# A minibinder against a NifU family protein

A glycine sits within one of the target's helices, and with no side chain it leaves the backbone unusually open. The target is a NifU family protein from Saprospirales, or possibly one domain of it, and the binder has 84 residues. Every structure and every verdict on binding here is computed, not measured.

Target sequence: MSTAEKNDLLQKIDTALNDVRPHLKVDGGNVEVVDITDDNIVKIKWVGTCVNCNMSEMTMRAGIEQTLRNKIPEIQSVEAINGLTIQNHP

Starting binder: SDDFDEFLEMFPESNREELREHLPPEFREFFKKFRKAAGSGKGNKKEAYRRLFREFLREMRKKHGHKFKPSAFLLIFHILMENQ

Backbone model:
Amino acid sequence: MSTAEKNDLLQKIDTALNDVRPHLKVDGGNVEVVDITDDNIVKIKWVGTCVNCNMSEMTMRAGIEQTLRNKIPEIQSVEAINGLTIQNHP
Amino acid sequence: SDDFDEFLEMFPESNREELREHLPPEFREFFKKFRKAAGSGKGNKKEAYRRLFREFLREMRKKHGHKFKPSAFLLIFHILMENQ
């Protein structure tokens, strides 16, 4: 996809994530979109400190994926760039 | 159970095995009660759903203490409520 189309889609994804952010903030967490691939795989970054996020991370990723796909049906899947072990953002 | 399979059908097939393996038994019991309340047809369903979910959260906190992070389940409950 073109650079302009990619930037538009990233903005739509960031806006859609606002439905998710209140729920993440309960545990001090947040999420940022960092990229979308040509295959429509959304790359997210977990933000904030989460001592025990590993218990729920797979469920959270699936929930984010479903939330985004409801609003932007062309999204294929969601993957986190900082993995299952939560790291603070740079 | 059949109720839990029904929950998993809300998600793409690629996520179902992962969710089946990692969702706790307390969530399965919550969803069973959630489905029963949804099928009853009585008013104030949203209030009943919220009470059931708060009970689930309490059970998880009691069992797991500081290890329990509710964020993912808050998000899942949000999705369930949108589908009602």

That glycine is the target's Gly63. Each variant changes the binder and is compared with the parent, the best design so far. Changes carry forward only when a variant becomes the parent.

## Helix 2 and the loop before helix 5

What does K69F do in the loop? It is predicted to diminish binding. Lys69 lies against the target's Asp27 and hydrogen-bonds through its backbone to the target's Ser56. Phenylalanine keeps the Asp27 contact and reaches the target's Val51, but loses the bond. It also removes a positive charge beside an acid, which may contribute.

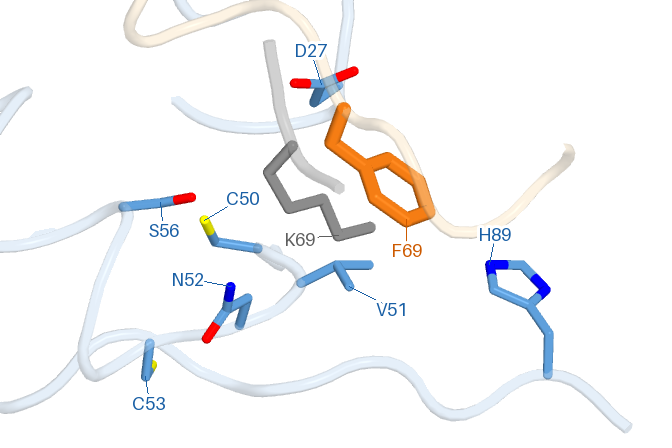
K69F near the target's Asp27, Val51 and Ser56, with the old side chain gray, the new one orange and target residues blue. In every panel, a dashed line is a polar contact in that particular model; only those that persist from model to model count as bonds in the text.

How does H22F fare in helix 2? It is inferior by the score. His22 rests on the target's Met58, whereas phenylalanine finds no stable partner. The binder's Phe11, Leu19 and Ala72 also lose contacts, suggesting a disturbance beyond this position.

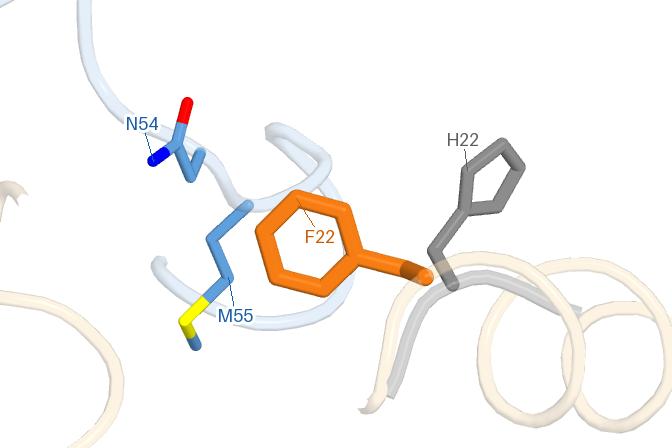
H22F near the target's Asn54 and Met55, with the old binder overlaid on the new pose.

## Helix 5 and its surroundings

What comes of I76L in helix 5? The variant is predicted to bind better and becomes the parent. Both side chains lie against the target's Thr59, so the contacts do not explain the gain. Leucine's greater preference for helices is one possibility.

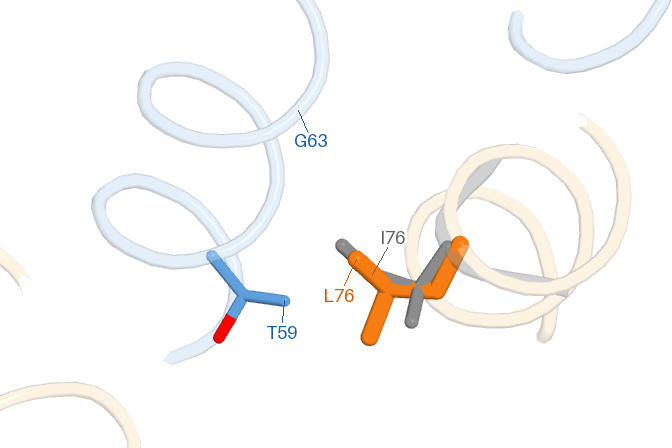
I76L beside the target's Thr59 and Gly63.

And L75Y, one position earlier? This is computed to be strongly unfavorable. Leu75 sits among the target's Val20, His23, Gly63 and Ile64. Tyrosine keeps these, adds Met60, and hydrogen-bonds to Thr67 and the Gly63 backbone. Yet the binder's Met10, Asn15 and Ile79 lose interactions with the target's Glu65 and Gln66. The ring probably takes up too much room for neighboring parts to settle.

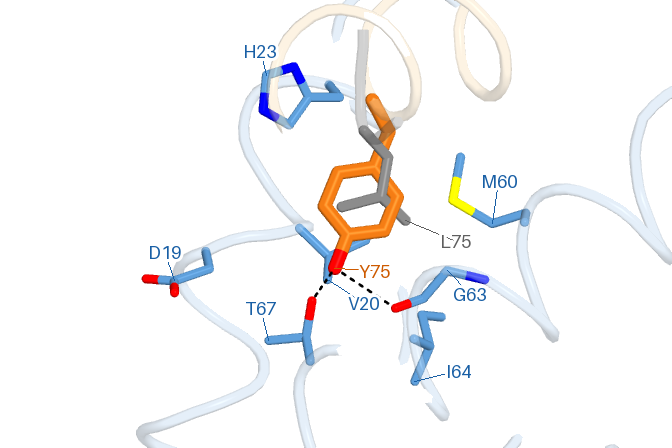
L75Y among the target's Val20, His23, Met60, Gly63, Ile64 and Thr67.

What happens when E18M, S71L and L74P come together? The variant is far less likely to bind, by the model, and has no reliable pose. In the parent, Glu18 touches the target's Met58, Ser71 hydrogen-bonds to its His23 backbone and Asp27, and Leu74 rests on its His23 and Val26. Leucine lacks serine's hydroxyl and proline tends to disrupt helices, but the blame cannot be apportioned.

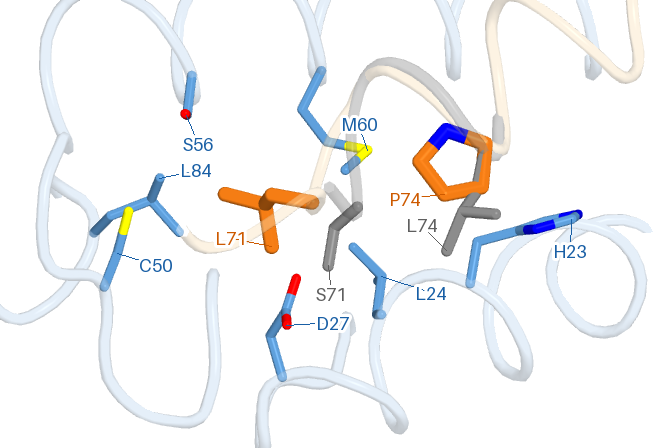
S71L and L74P near the target's His23, Leu24 and Asp27.

What about S71Q alone? It is predicted to bind much worse. Glutamine touches the target's Leu24 and Asp27 but makes none of serine's hydrogen bonds. The binder's Lys69 gains a salt bridge to Asp27, while it and Pro70 stop packing there. Polarity alone seems insufficient: serine's short reach probably lets the start of helix 5 approach closely.

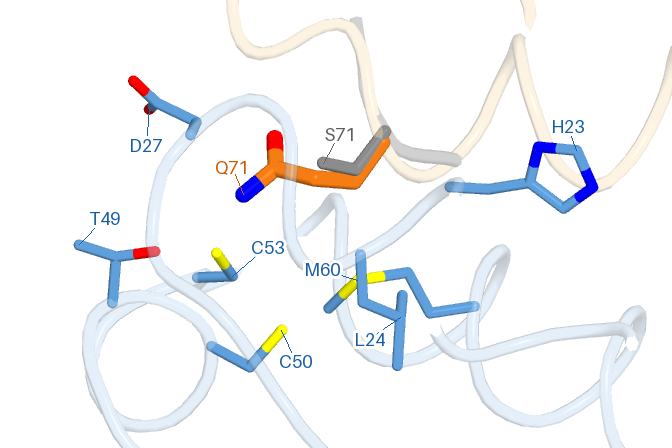
S71Q near the target's His23, Leu24 and Asp27.

How does the model treat S71R, L75F and L76Y combined? They are computed to be highly unfavorable, and the binder cannot be placed with confidence. All three enlarge residues that face the target, from its Asp27 across to its Thr59 and Gly63. Crowding is plausible, though no single change is isolated.

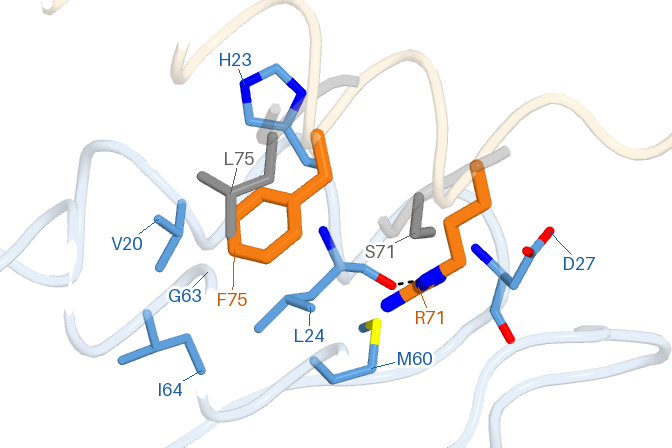
L75F and S71R near the target's Val20, His23, Asp27 and Gly63.

What follows from M10S, N15L and A72T, in helices 1, 2 and 5? The variant is far inferior by the score, and the pose shifts. Ser10 lacks Met10's backbone bond to the target's Gln66. Leu15 touches the target's Thr59 and Ala62 but gives up Asn15's hydrogen bonds to Arg61 and Glu65. Thr72 keeps the target's Thr59 while losing Ser56 and Met60. Any of these losses could matter.

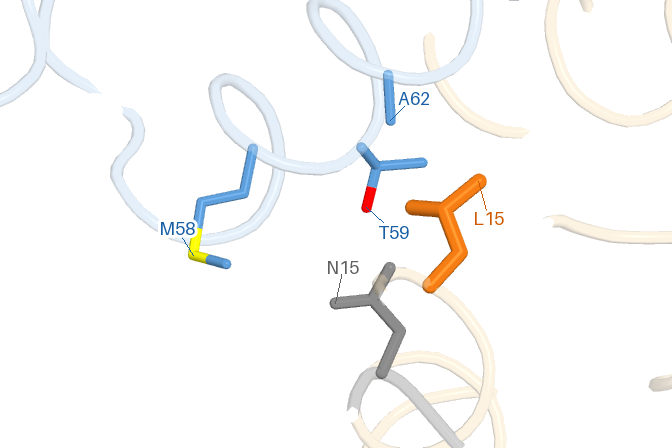
N15L near the target's Met58, Thr59 and Ala62, with the old binder overlaid on the new pose.

Where does L75I lead? It is predicted to boost binding, and joins I76L in the new parent. Isoleucine retains the target's Val20, His23 and Gly63 and trades Ile64 for Leu24. With the same volume but an earlier branch, it may match the shape of this largely nonpolar hollow more closely.

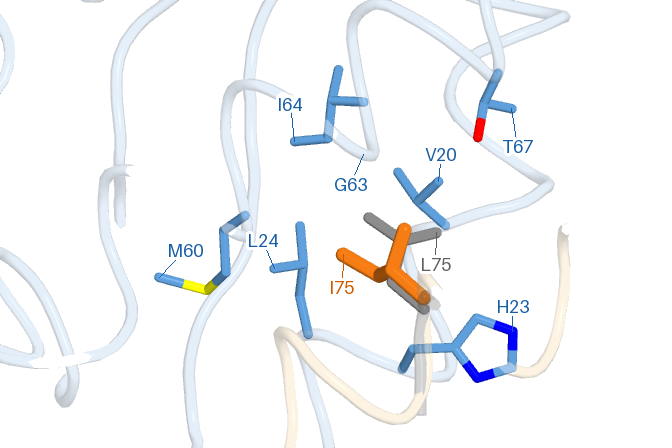
L75I among the target's Val20, His23, Leu24, Gly63 and Ile64.

## Around the target's Met55 to Glu65

What is the effect of E18F in helix 2? The variant is less likely to bind, by the model. Glu18 rests on the target's Met58, and phenylalanine spreads onto Glu57 and Arg61 too. However, the pose moves: the binder's Leu19 leaves the target's Thr59 and Ala62, and Ser71 loses its bond to the target's Leu24 backbone. The local gain apparently costs fit elsewhere.

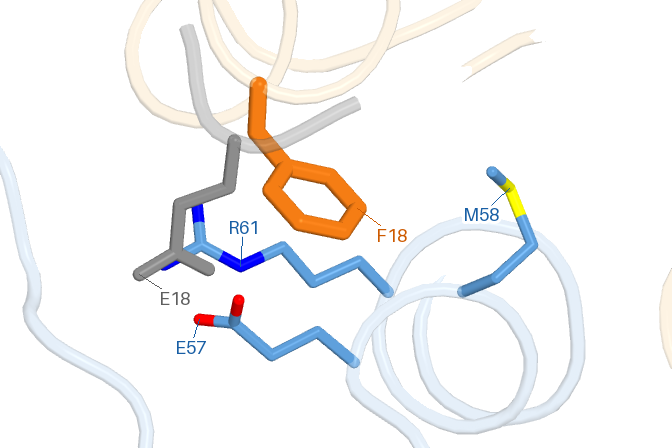
E18F beside the target's Glu57, Met58 and Arg61.

Does K67R, in the loop, make a difference? Predicted binding is essentially unchanged, so the parent stays. Lys67 has no lasting target contact, and arginine only grazes the target's Met55, consistent with a peripheral position.

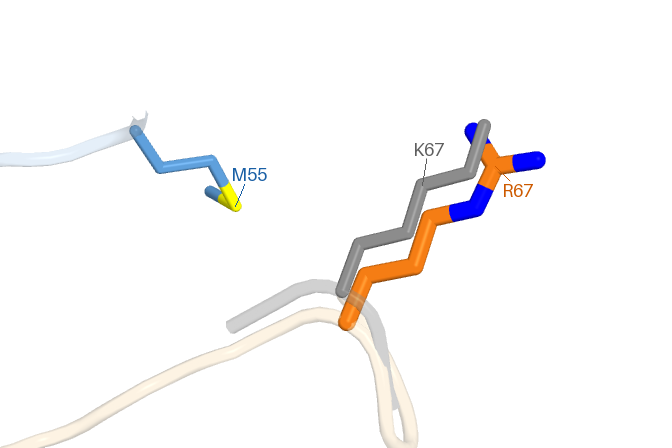
K67R near the target's Met55.

How do E18N, A37V and I75L perform together? They are predicted to diminish binding sharply. Asn18 still touches the target's Met58, and position 37, in helix 3, makes no steady target contact either way. Leu75 reaches the target's Met60 but loses Leu24 and Gly63. Undoing L75I probably contributes, though the other changes may share the cost.

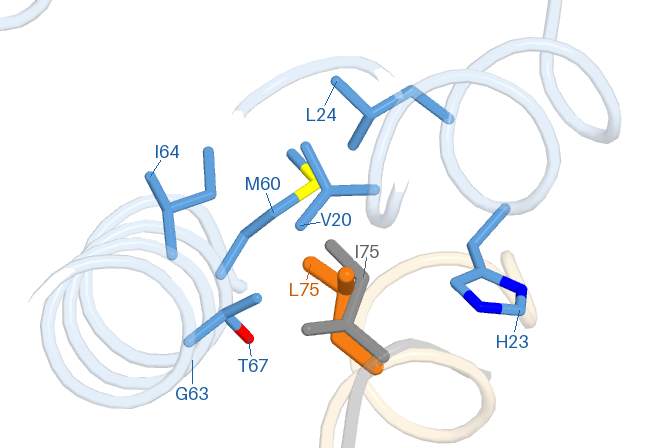
I75L among the target's Val20, His23, Leu24, Met60 and Gly63.

What do N15Y, A72K and I79V yield? The variant is superior by the score, and all three pass into the parent. Tyr15 preserves asparagine's hydrogen bonds to the target's Arg61 and Glu65 and its contact with Ala62, while adding packing against Met58, Arg61 and Glu65. Lys72 keeps the target's Thr59, leaves Met60 and hydrogen-bonds to Ser56. Val79, like isoleucine, covers the target's Gly63 and Gln66. The binder's Phe11, Pro12 and His78 gain contacts too. Broader packing with polar bonds intact may explain the result, but the credit belongs to the set.

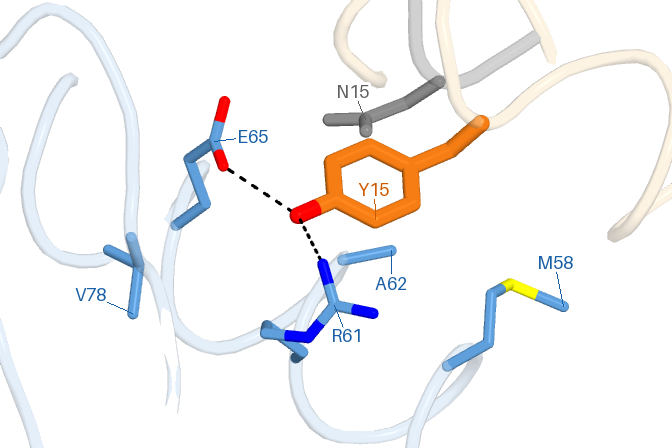
N15Y beside the target's Met58, Arg61, Ala62 and Glu65.

## The face of helix 5

What does I75F bring? It is predicted to bind far worse, with no dependable pose. Ile75 now nestles among the target's Val20, His23, Leu24, Met60 and Gly63. Tyrosine also fared badly here, so the likely problem is aromatic bulk, with or without a hydroxyl.

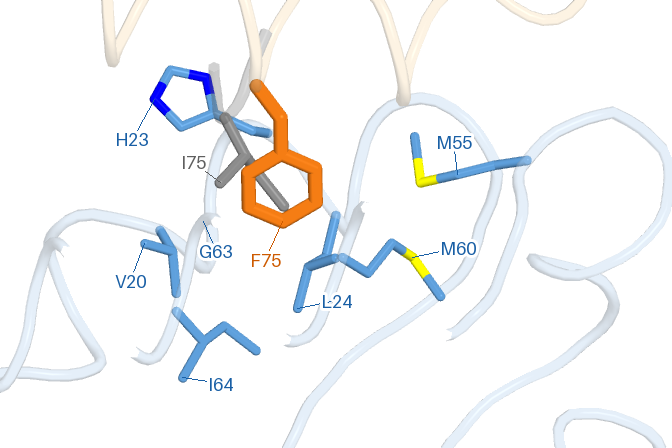
I75F among the target's Val20, His23, Leu24, Met60 and Gly63.

How is V79T judged? It is computed to be unfavorable. Threonine keeps the target's Gln66 but loses Gly63, and the binder's Phe11 and Pro12 lose contacts nearby. Since threonine resembles valine in shape, the cost probably comes from putting a hydroxyl where a nonpolar group covered the glycine.

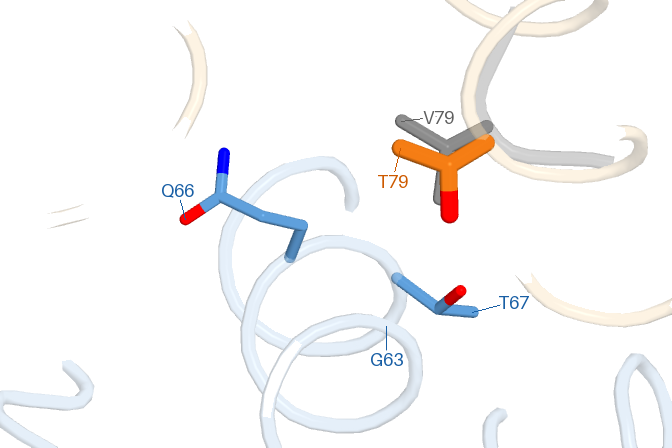
V79T near the target's Gly63, Gln66 and Thr67.

What happens with I75V? The variant is inferior by the score. Valine holds on to the target's Val20, Met60 and Gly63 but no longer reaches His23 or Leu24. One carbon shorter than isoleucine, it seems to underfill the hollow.

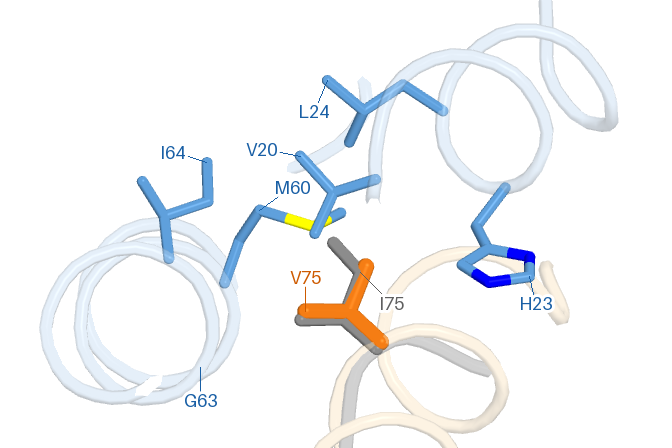
I75V among the target's Val20, His23, Leu24, Met60 and Gly63.

And what of K72I? It is predicted to bind worse. Isoleucine touches the target's Met55, Thr59 and Met60 but forfeits lysine's hydrogen bond to Ser56. Although the binder's Glu18 picks up a bond to that serine, Phe11, Pro12 and Ile75 lose contacts. A residue branched near the backbone may sit awkwardly here, which would also fit the variant containing Thr72.

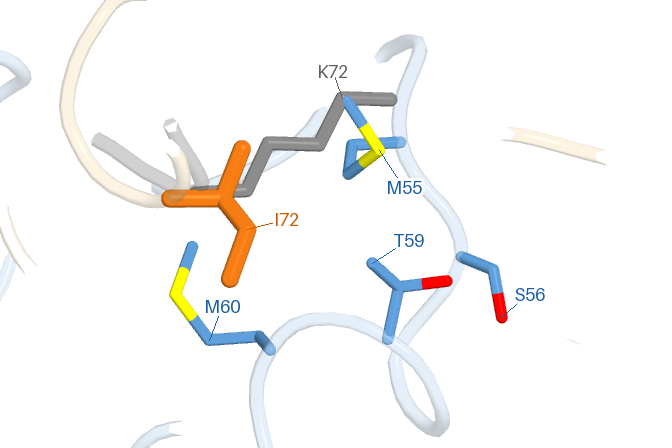
K72I near the target's Met55, Ser56, Thr59 and Met60.

## What this target asks of a binder

The best design carries N15Y, A72K, L75I, I76L and I79V. It is predicted to bind far better than the start, with a confidently modelled interface.

Final binder: SDDFDEFLEMFPESYREELREHLPPEFREFFKKFRKAAGSGKGNKKEAYRRLFREFLREMRKKHGHKFKPSKFLILFHVLMENQ

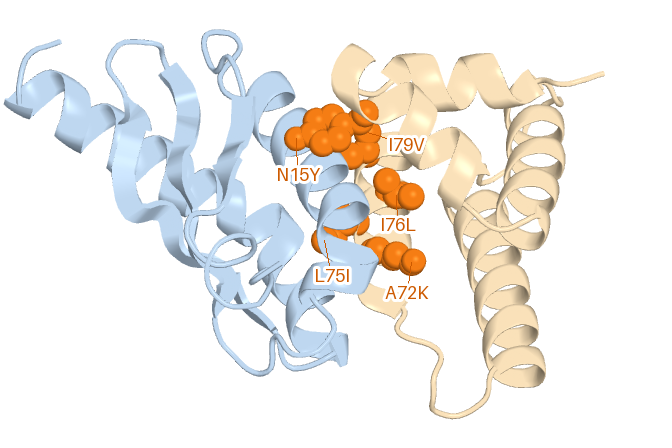
The final complex, with the target pale blue, the binder pale orange and side chains that differ from the start as orange spheres.

The predictions favor a closely seated helix 5. At binder position 71 they favor a small serine that hydrogen-bonds to the target's Asp27 and the backbone of His23 and Leu24. Position 75 prefers a medium aliphatic side chain, with isoleucine the best tried. Leucine suits position 76 against the target's Thr59, and a nonpolar residue suits 79 over its Gly63.

Around this core, the favored design has Lys72 bonding to the target's Ser56 and Tyr15 combining packing with bonds to its Arg61 and Glu65, although Tyr15 was never tested alone. Binder position 67 accepts either lysine or arginine.

The predictions argue against aromatic rings or the shorter valine at 75, longer side chains at 71, isoleucine at 72, threonine at 79, and phenylalanine at 18, 22 or 69. Extra contacts at one residue are a poor guide when the rest of the interface loses its fit.